The binder covers a surface of the bacterial large ribosomal subunit protein bL21 formed mainly by β-strands and the loops beside them. Isoleucine and leucine side chains lie there among polar and positively charged residues, facing two helices of an 81-residue minibinder.

Target sequence: MYAIVRTGGKQYKVQKGDVIRVEKMDGKEGDKVTLDDVLLFSDGKTSKIGEKASAKITAEVIEQGRDKKVVIFKKRRRQNSRRKGGHRQHKTVLRITDVKAA

Starting binder sequence: GPPTSEELAQMIIEEAEKLLFYLDDMLNRIEDPDRKARVKRMIKDFSDRANYYLDNPEIVTEAALAEIKRMRADIVALARQ

This is the structural model for those sequences.
């Protein structure tokens, strides 16, 4: 079983056990969430697309990113510099715990 | 040998995935509301036709796959006008 879900303006192909990085969502590590914007669902025998794709996808928050609030004092006093290595700070990491027909 | 009907049905799934992964980007680029509405209707027709074949994979032929590919190409062409 797998689905294509849309969250945070992006699409993800998901199966039970997958780990995905999505745009930051509210919640803390261990919280359960439901992904409800389903574009495609397949149960292995049949597949459904669009409005006929009825599925329940559940996930667990396993890592929560944070906005960086610290202003670098030393040499960039009027600019908040964030390096490309900080992109994980704006993401929520989910483990897909179930994908099933709704 | 030639693909089985089930292999062809899997190729229809792949065509649908191609469309769905770029759906929002494609629709957001359409400024004319009438053209956007027509593209949305074509996407619904694509979904209905693809769902019909995916519900009946044993009847899928190379002509059915070609039909699905043509429908996606027509959607993309209209979206880009």
């Amino acid at each position: 079983m797998y689905a294509i879900v849309r969250t945070g303006g992006k699409q993800y192909k998901v199966q039970k056990g997958d780990v995905i990085r999505v745009e930051k969502m509210d919640g803390k590590e261990g919280d359960k969430v439901t992904l409800d914007d389903v574009l495609l669902f397949s149960d292995g025998k049949t597949s459904k697309i669009g409005e006929k794709a009825s599925a329940k996808i559940t996930a667990e928050v396993i890592e929560q990113g944070r906005d960086k609030k610290v202003v670098i004092f030393k040499k960039r006093r009027r600019q908040n510099s964030r390096r490309k290595g900080g992109h994980r700070q704006h993401k929520t990491v989910l483990r897909i715990t179930d994908v099933k027909a709704a | 040998g030639p693909p089985t009907s089930e292999e062809l049905a899997q190729m229809i799934i792949e065509e649908a995935e191609k469309l769905l992964f770029y759906l929002d980007d494609m629709l957001n680029r359409i400024e004319d509301p009438d053209r956007k509405a027509r593209v949305k209707r074509m996407i619904k027709d694509f979904s209905d036709r693809a769902n019909y074949y995916l519900d009946n994979p044993e009847i899928v032929t190379e002509a059915a796959l070609a039909e699905i590919k043509r429908m996606r190409a027509d959607i993309v062409a209209l979206a880009r006008q």

All structures and binding effects described here are computed rather than measured. Each design is compared with the parent sequence, meaning the best-ranked sequence up to that point, and every substitution is in the binder.

## Asn51Ser

Asn51, in helix 2, hydrogen-bonds to the backbone of target Ile49 and rests against Ile49 and Lys52. Weaker binding to the target is computed for Asn51Ser. Serine keeps the hydrogen bond but loses the packing, probably because it is too short to supply both.

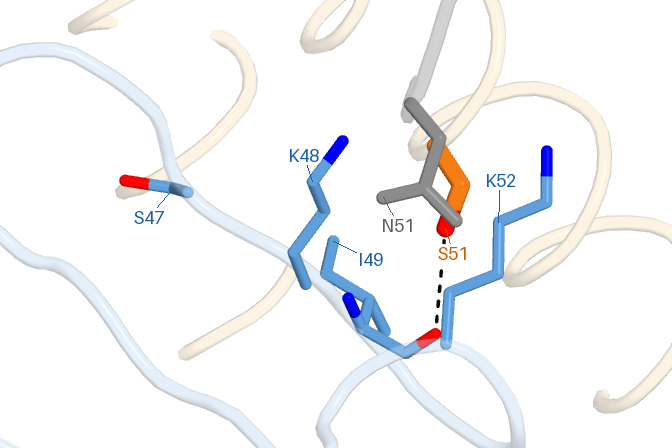
Asn51Ser is shown near target Ile49 and Lys52, with the old side chain gray, the new one orange and target residues blue. Each close-up shows one of several predicted models, with close polar atoms joined by dashes; only those that persist from model to model count as bonds in the text.

## Glu17Gly

Glu17, in helix 1, hydrogen-bonds to target Tyr2, contacts Ile4 and forms a salt bridge with Lys13. What Glu17Gly produces is much weaker predicted binding. The binder cannot be placed reliably on the target, plausibly because glycine both removes the contacting side chain and loosens the helix.

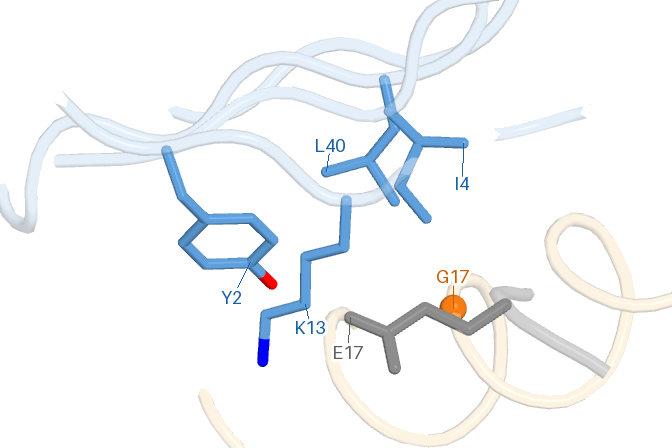
Glu17Gly is shown with target Tyr2, Ile4, Lys13 and Leu40.

## Leu54Asn + Asp55Trp

In helix 2, Leu54 lies against target Ser47 and Ile49, while Asp55 pairs with target Lys48. The Leu54Asn + Asp55Trp form is predicted to grip the target far less tightly. No dependable bound arrangement emerges. Losing either the nonpolar contact or the salt bridge could be responsible.

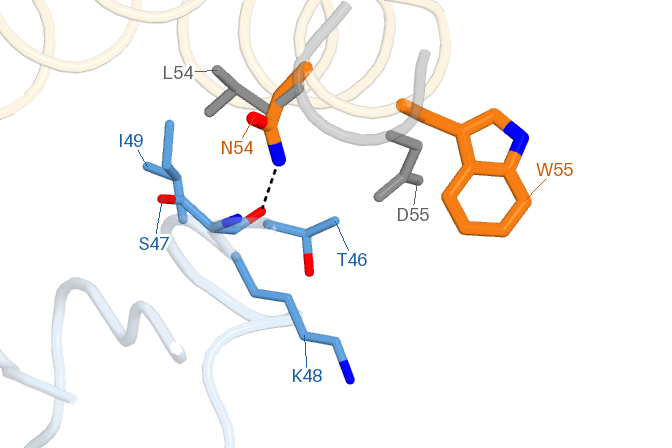
Leu54Asn + Asp55Trp appears beside target Thr46 through Ile49.

## Ile13Val

Ile13, in helix 1, contacts target Ser47. Under Ile13Val, modelled binding is better, and this design becomes the parent sequence. The smaller valine only grazes target Tyr2, Leu40 and Ser47, so the contacts do not explain the gain.

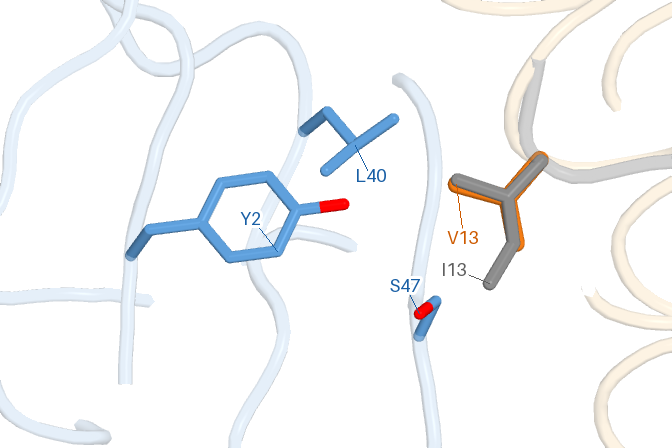
Ile13Val is shown with target Tyr2, Leu40 and Ser47.

## Leu54Phe

Leu54 sits on the target strand carrying Ser47 and Ile49. Tighter binding is computed for Leu54Phe, which is carried forward. Phenylalanine keeps both contacts and adds a backbone hydrogen bond to target Thr46. Binder Phe46 and Ser47 now meet target Ile49 in place of the packing from Asn51, and binder Phe21 reaches target Lys13. The broader ring may help the helices settle against the strands.

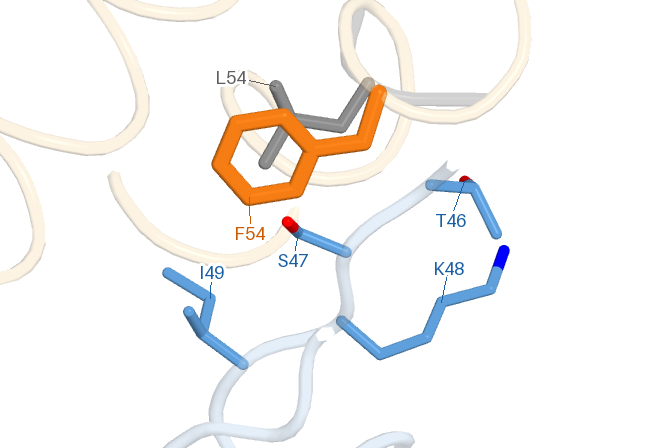
Leu54Phe appears beside target Thr46 through Ile49.

## Asn51Tyr

Asn51 still bonds to the backbone of target Ile49 and touches Lys52. What Asn51Tyr produces is a large loss of predicted binding. The resulting complex is too uncertain to assign contacts, but the ring is probably too bulky for a position so near the target backbone.

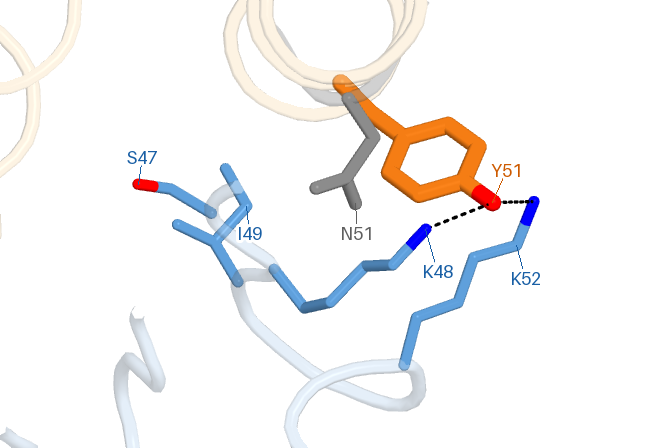
Asn51Tyr is shown with target Ser47, Lys48, Ile49 and Lys52.

## Phe54His

Phe54 covers target Ser47 and Ile49 and makes a backbone hydrogen bond to Thr46. The Phe54His form is expected to hold the target much less tightly. Histidine bonds to the backbone of target Lys45 and Ser47 and touches Thr46 and Ser47, but leaves Ile49. Its hydrogen bonds apparently do not repay the loss of nonpolar cover there.

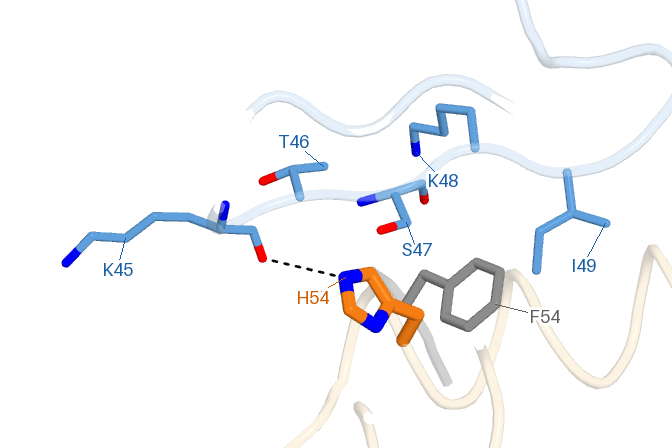
Phe54His appears beside target Lys45 through Ile49.

## Val13Pro + Asp24Asn

Val13 lightly touches target Tyr2, Leu40 and Ser47, while Asp24, further along helix 1, forms a salt bridge with target Arg6 and a hydrogen bond to Gln11. Under Val13Pro + Asp24Asn, predicted binding is worse. Proline makes the same marginal contacts as valine, but Asn24 loses both polar interactions, and several binder residues leave target Ile49. The missing charge, distortion of the helix by proline, or both may account for the result.

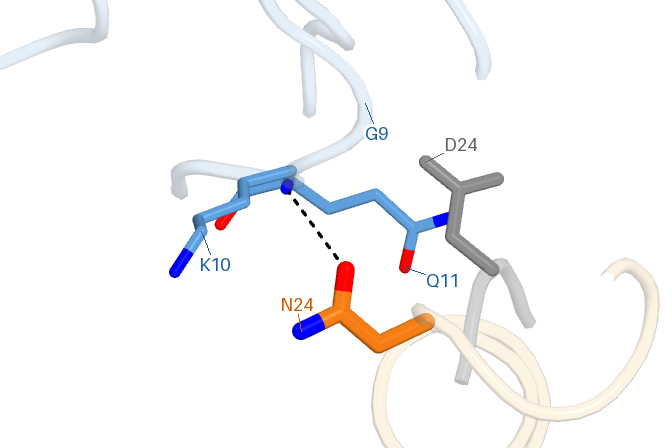
Asp24Asn is shown near target Gly9, Lys10 and Gln11, with the old binder superimposed on the new pose.

## Phe21Leu + Ser47Tyr

Phe21, in helix 1, spans target Ile4, Gln11, Tyr12 and Lys13, and the binder's Ser47, in helix 2, touches target Ile49. Computed binding is tighter for Phe21Leu + Ser47Tyr, and both substitutions enter the parent sequence. Leu21 retains only target Ile4, while Tyr47 covers target Ile49 and Gly50. Binder Leu20 also reaches target Ile4, and binder Leu23 and Asp24 gain contacts with target Gln11. Leucine may let helix 1 sit closer while tyrosine buries more surface, although neither is tested alone.

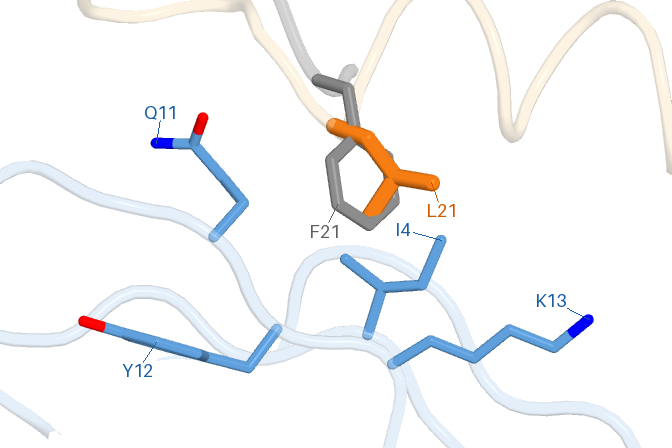
Phe21Leu is shown with target Ile4, Gln11, Tyr12 and Lys13.

## Leu21His + Phe54Leu

Leu21 contacts target Ile4, and Phe54 now lies along target Ser47, Lys48 and Ile49. What Leu21His + Phe54Leu produces in the model is weaker binding. His21 leaves target Ile4 and only brushes Gln11, while Leu54 gives up target Lys48. Binder Leu20 also loses target Ile4 and Ile49, suggesting poorer nonpolar packing, but this design alone cannot separate the two substitutions.

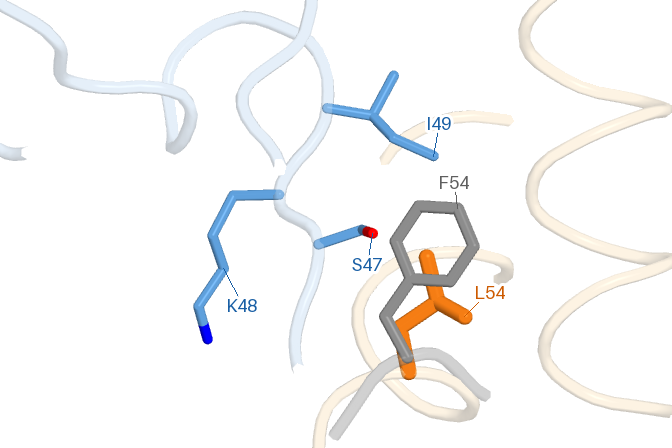
Phe54Leu appears beside target Ser47, Lys48 and Ile49.

## Tyr47Ile + Ala50Phe

Tyr47 rests on target Ile49 and Gly50, whereas Ala50, one helical turn away, scarcely reaches Ile49. The Tyr47Ile + Ala50Phe form is predicted to grip less tightly. Ile47 preserves the tyrosine's contacts, and Phe50 spreads over target Ser47, Lys48 and Ile49. Helix 1, however, loses contacts that include the salt bridge from Asp25 to target Lys10, so added bulk on one helix may displace the other.

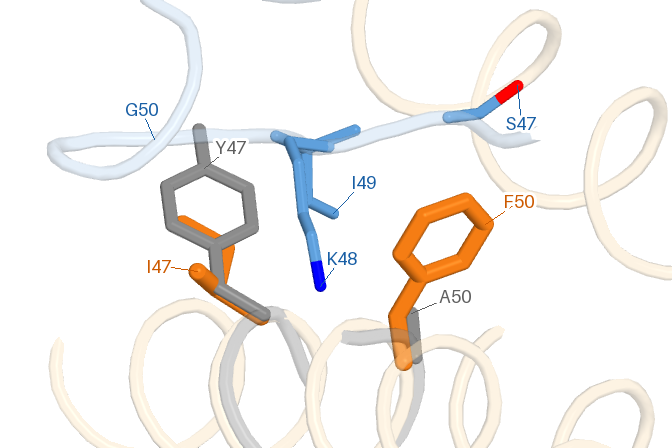
Tyr47Ile + Ala50Phe is shown with target Ser47 through Gly50.

## Leu20Phe

Leu20, in helix 1, sits among target Ile4, Leu39, Leu40 and Ile49. Under Leu20Phe, computed binding is far worse. Phenylalanine touches the same residues, but binder Leu21 loses target Ile4, and binder Leu23 and Asp24 lose contacts with target Gln11. The ring probably overfills this patch and lifts its neighbours away.

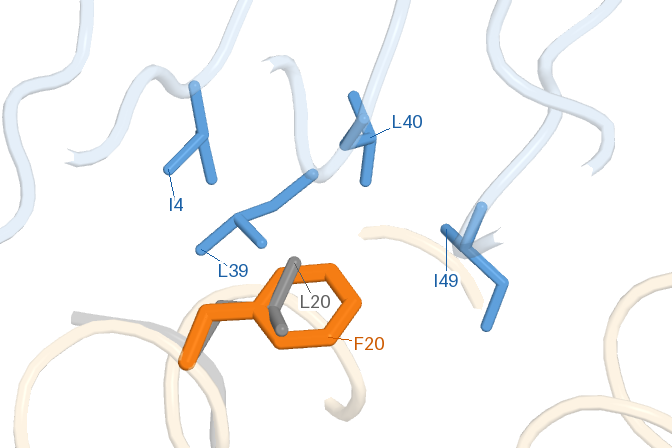
Leu20Phe appears among target Ile4, Leu39, Leu40 and Ile49.

## Val13Met + Leu20Arg

Val13 grazes target Tyr2 and Ser47, and Leu20 occupies the nonpolar patch around target Leu39 and Leu40. Much weaker binding is computed for Val13Met + Leu20Arg. No reliable complex is obtained. The cost of burying arginine's charge is a likely cause, though methionine may contribute.

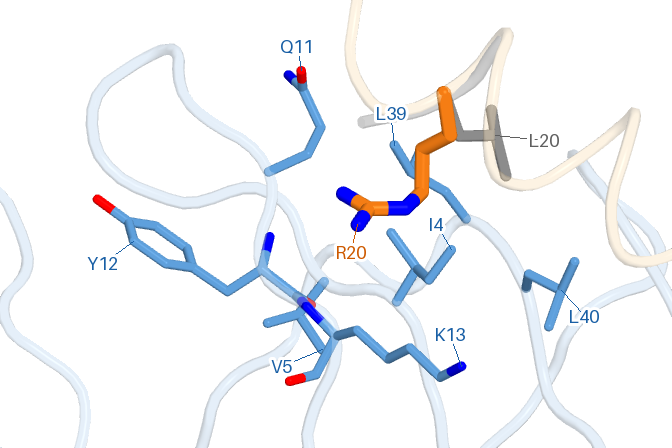
Leu20Arg is shown near target Ile4, Gln11, Leu39 and Leu40, with the variant superimposed on the earlier design's pose.

## Leu23Tyr + Ala50Tyr

Leu23 makes a backbone hydrogen bond to target Gln11, and Ala50 just reaches target Ile49. What Leu23Tyr + Ala50Tyr produces is weaker predicted binding. Tyr23 keeps the backbone bond, while Tyr50 hydrogen-bonds to target Ser47 and covers Ser47 through Ile49. As in the design containing Phe50, binder Asp24 loses its packing against target Gln11 and binder Asp25 its salt bridge. This recurrence suggests crowding at position 50, without isolating it.

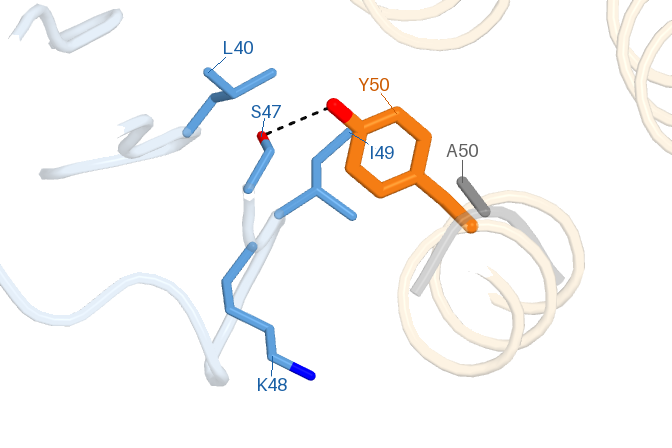
Ala50Tyr is shown with target Leu40, Ser47, Lys48 and Ile49.

## Phe54His with Leu21 and Tyr47 present

In this parent sequence, Phe54 contacts target Ser47, Lys48 and Ile49. The Phe54His form is modelled as holding the target less tightly. Histidine touches target Thr46 and Ser47 and bonds to the Ser47 backbone, but again leaves Ile49, consistent with a preference for a nonpolar side chain here.

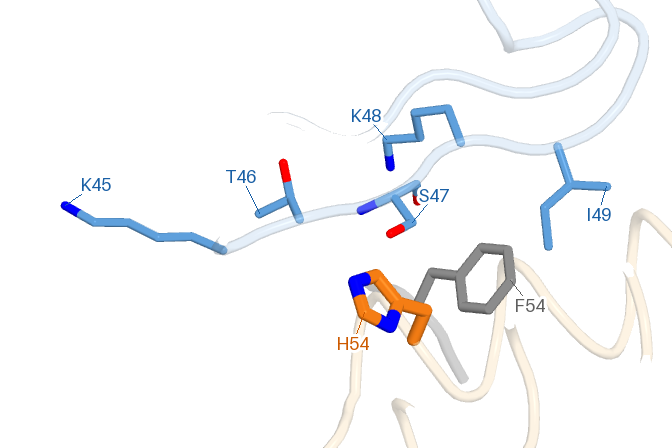
Phe54His is shown along target Lys45 through Ile49.

## Glu17Ile

Glu17 lies against target Tyr2, Ile4 and Lys13, with a hydrogen bond to the tyrosine and a salt bridge to the lysine. Under Glu17Ile, predicted binding is essentially unaffected, and the parent sequence is retained. Isoleucine keeps only the packing against target Tyr2 and Ile4, so its greater nonpolar surface may offset the lost polar interactions.

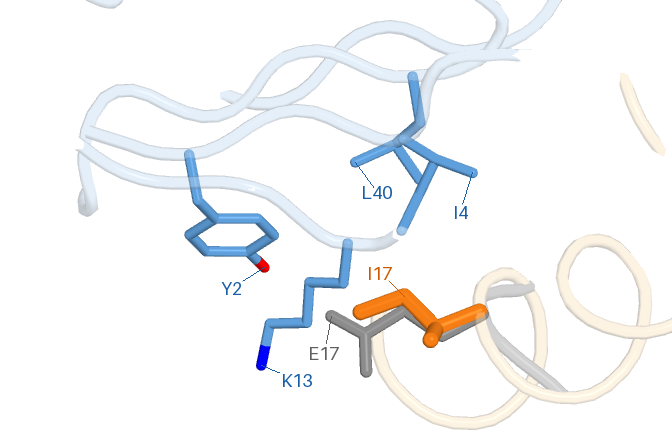
Glu17Ile appears with target Tyr2, Ile4, Lys13 and Leu40.

## Glu17Gln

Glu17Gln keeps the shape of the side chain that meets target Tyr2, Ile4 and Lys13, but makes it neutral. Weaker binding is computed for this substitution. Glutamine still hydrogen-bonds to target Tyr2 and touches Ile4. It seems to forfeit the salt bridge without the nonpolar compensation that isoleucine offers.

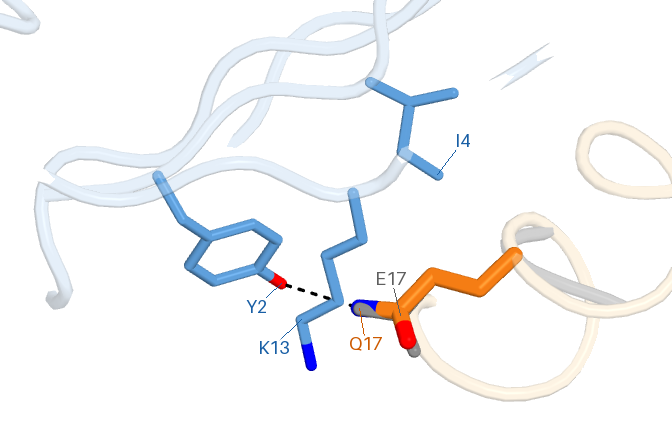
Glu17Gln is shown with target Tyr2, Ile4 and Lys13.

## Phe54Leu

Phe54Leu, now made alone, replaces the ring lying along target Ser47, Lys48 and Ile49. What it produces is roughly unaltered predicted binding, and phenylalanine stays. Leucine still covers target Ser47 and Ile49, so the earlier advantage of phenylalanine appears to depend on the surrounding sequence. The result also points to His21 as the likely liability in Leu21His + Phe54Leu.

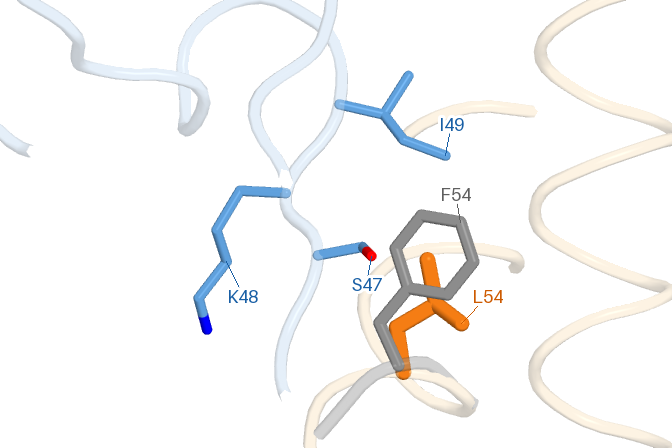
Phe54Leu is shown against target Ser47, Lys48 and Ile49.

## The final design and the target's preferences

The best design carries Ile13Val + Phe21Leu + Ser47Tyr + Leu54Phe and is predicted to bind far better than the starting sequence, with a confidently modelled interface.

Final binder sequence: GPPTSEELAQMIVEEAEKLLLYLDDMLNRIEDPDRKARVKRMIKDFYDRANYYFDNPEIVTEAALAEIKRMRADIVALARQ

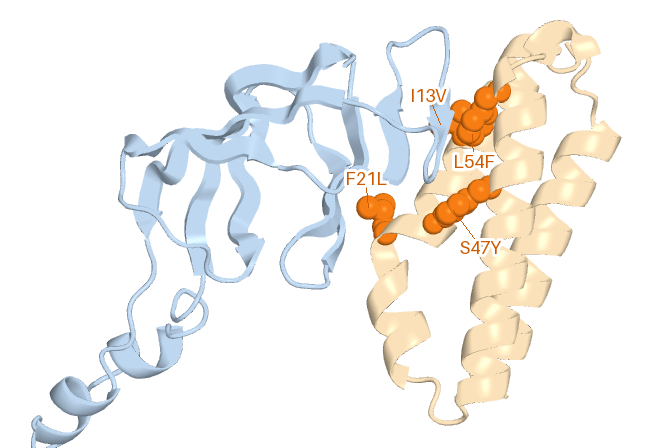
The final complex is shown with the target pale blue, the binder pale orange and the side chains that differ from the start as orange spheres.

The predictions favor closely fitted nonpolar cover over target Ile4, Leu39, Leu40 and Ile49. In the binder, this means leucine at position 20, phenylalanine or leucine at 54, and Leu21 together with Tyr47, with valine preferred to isoleucine at the peripheral position 13. Around this core, they favor Asn51 against the target backbone and either glutamate or isoleucine at 17. Acidic residues complement the basic rim, with binder Asp24 meeting target Arg6, Asp25 meeting Lys10, and Asp55 meeting Lys48 and Lys52, although none of these is tested singly.

The predictions disfavor phenylalanine at binder position 20, histidine at 54, serine or tyrosine at 51, and glycine or glutamine at 17. Paired substitutions also argue, less firmly, against arginine at 20, histidine at 21 and aromatic residues at 50, where contacts gained on helix 2 come with losses on helix 1.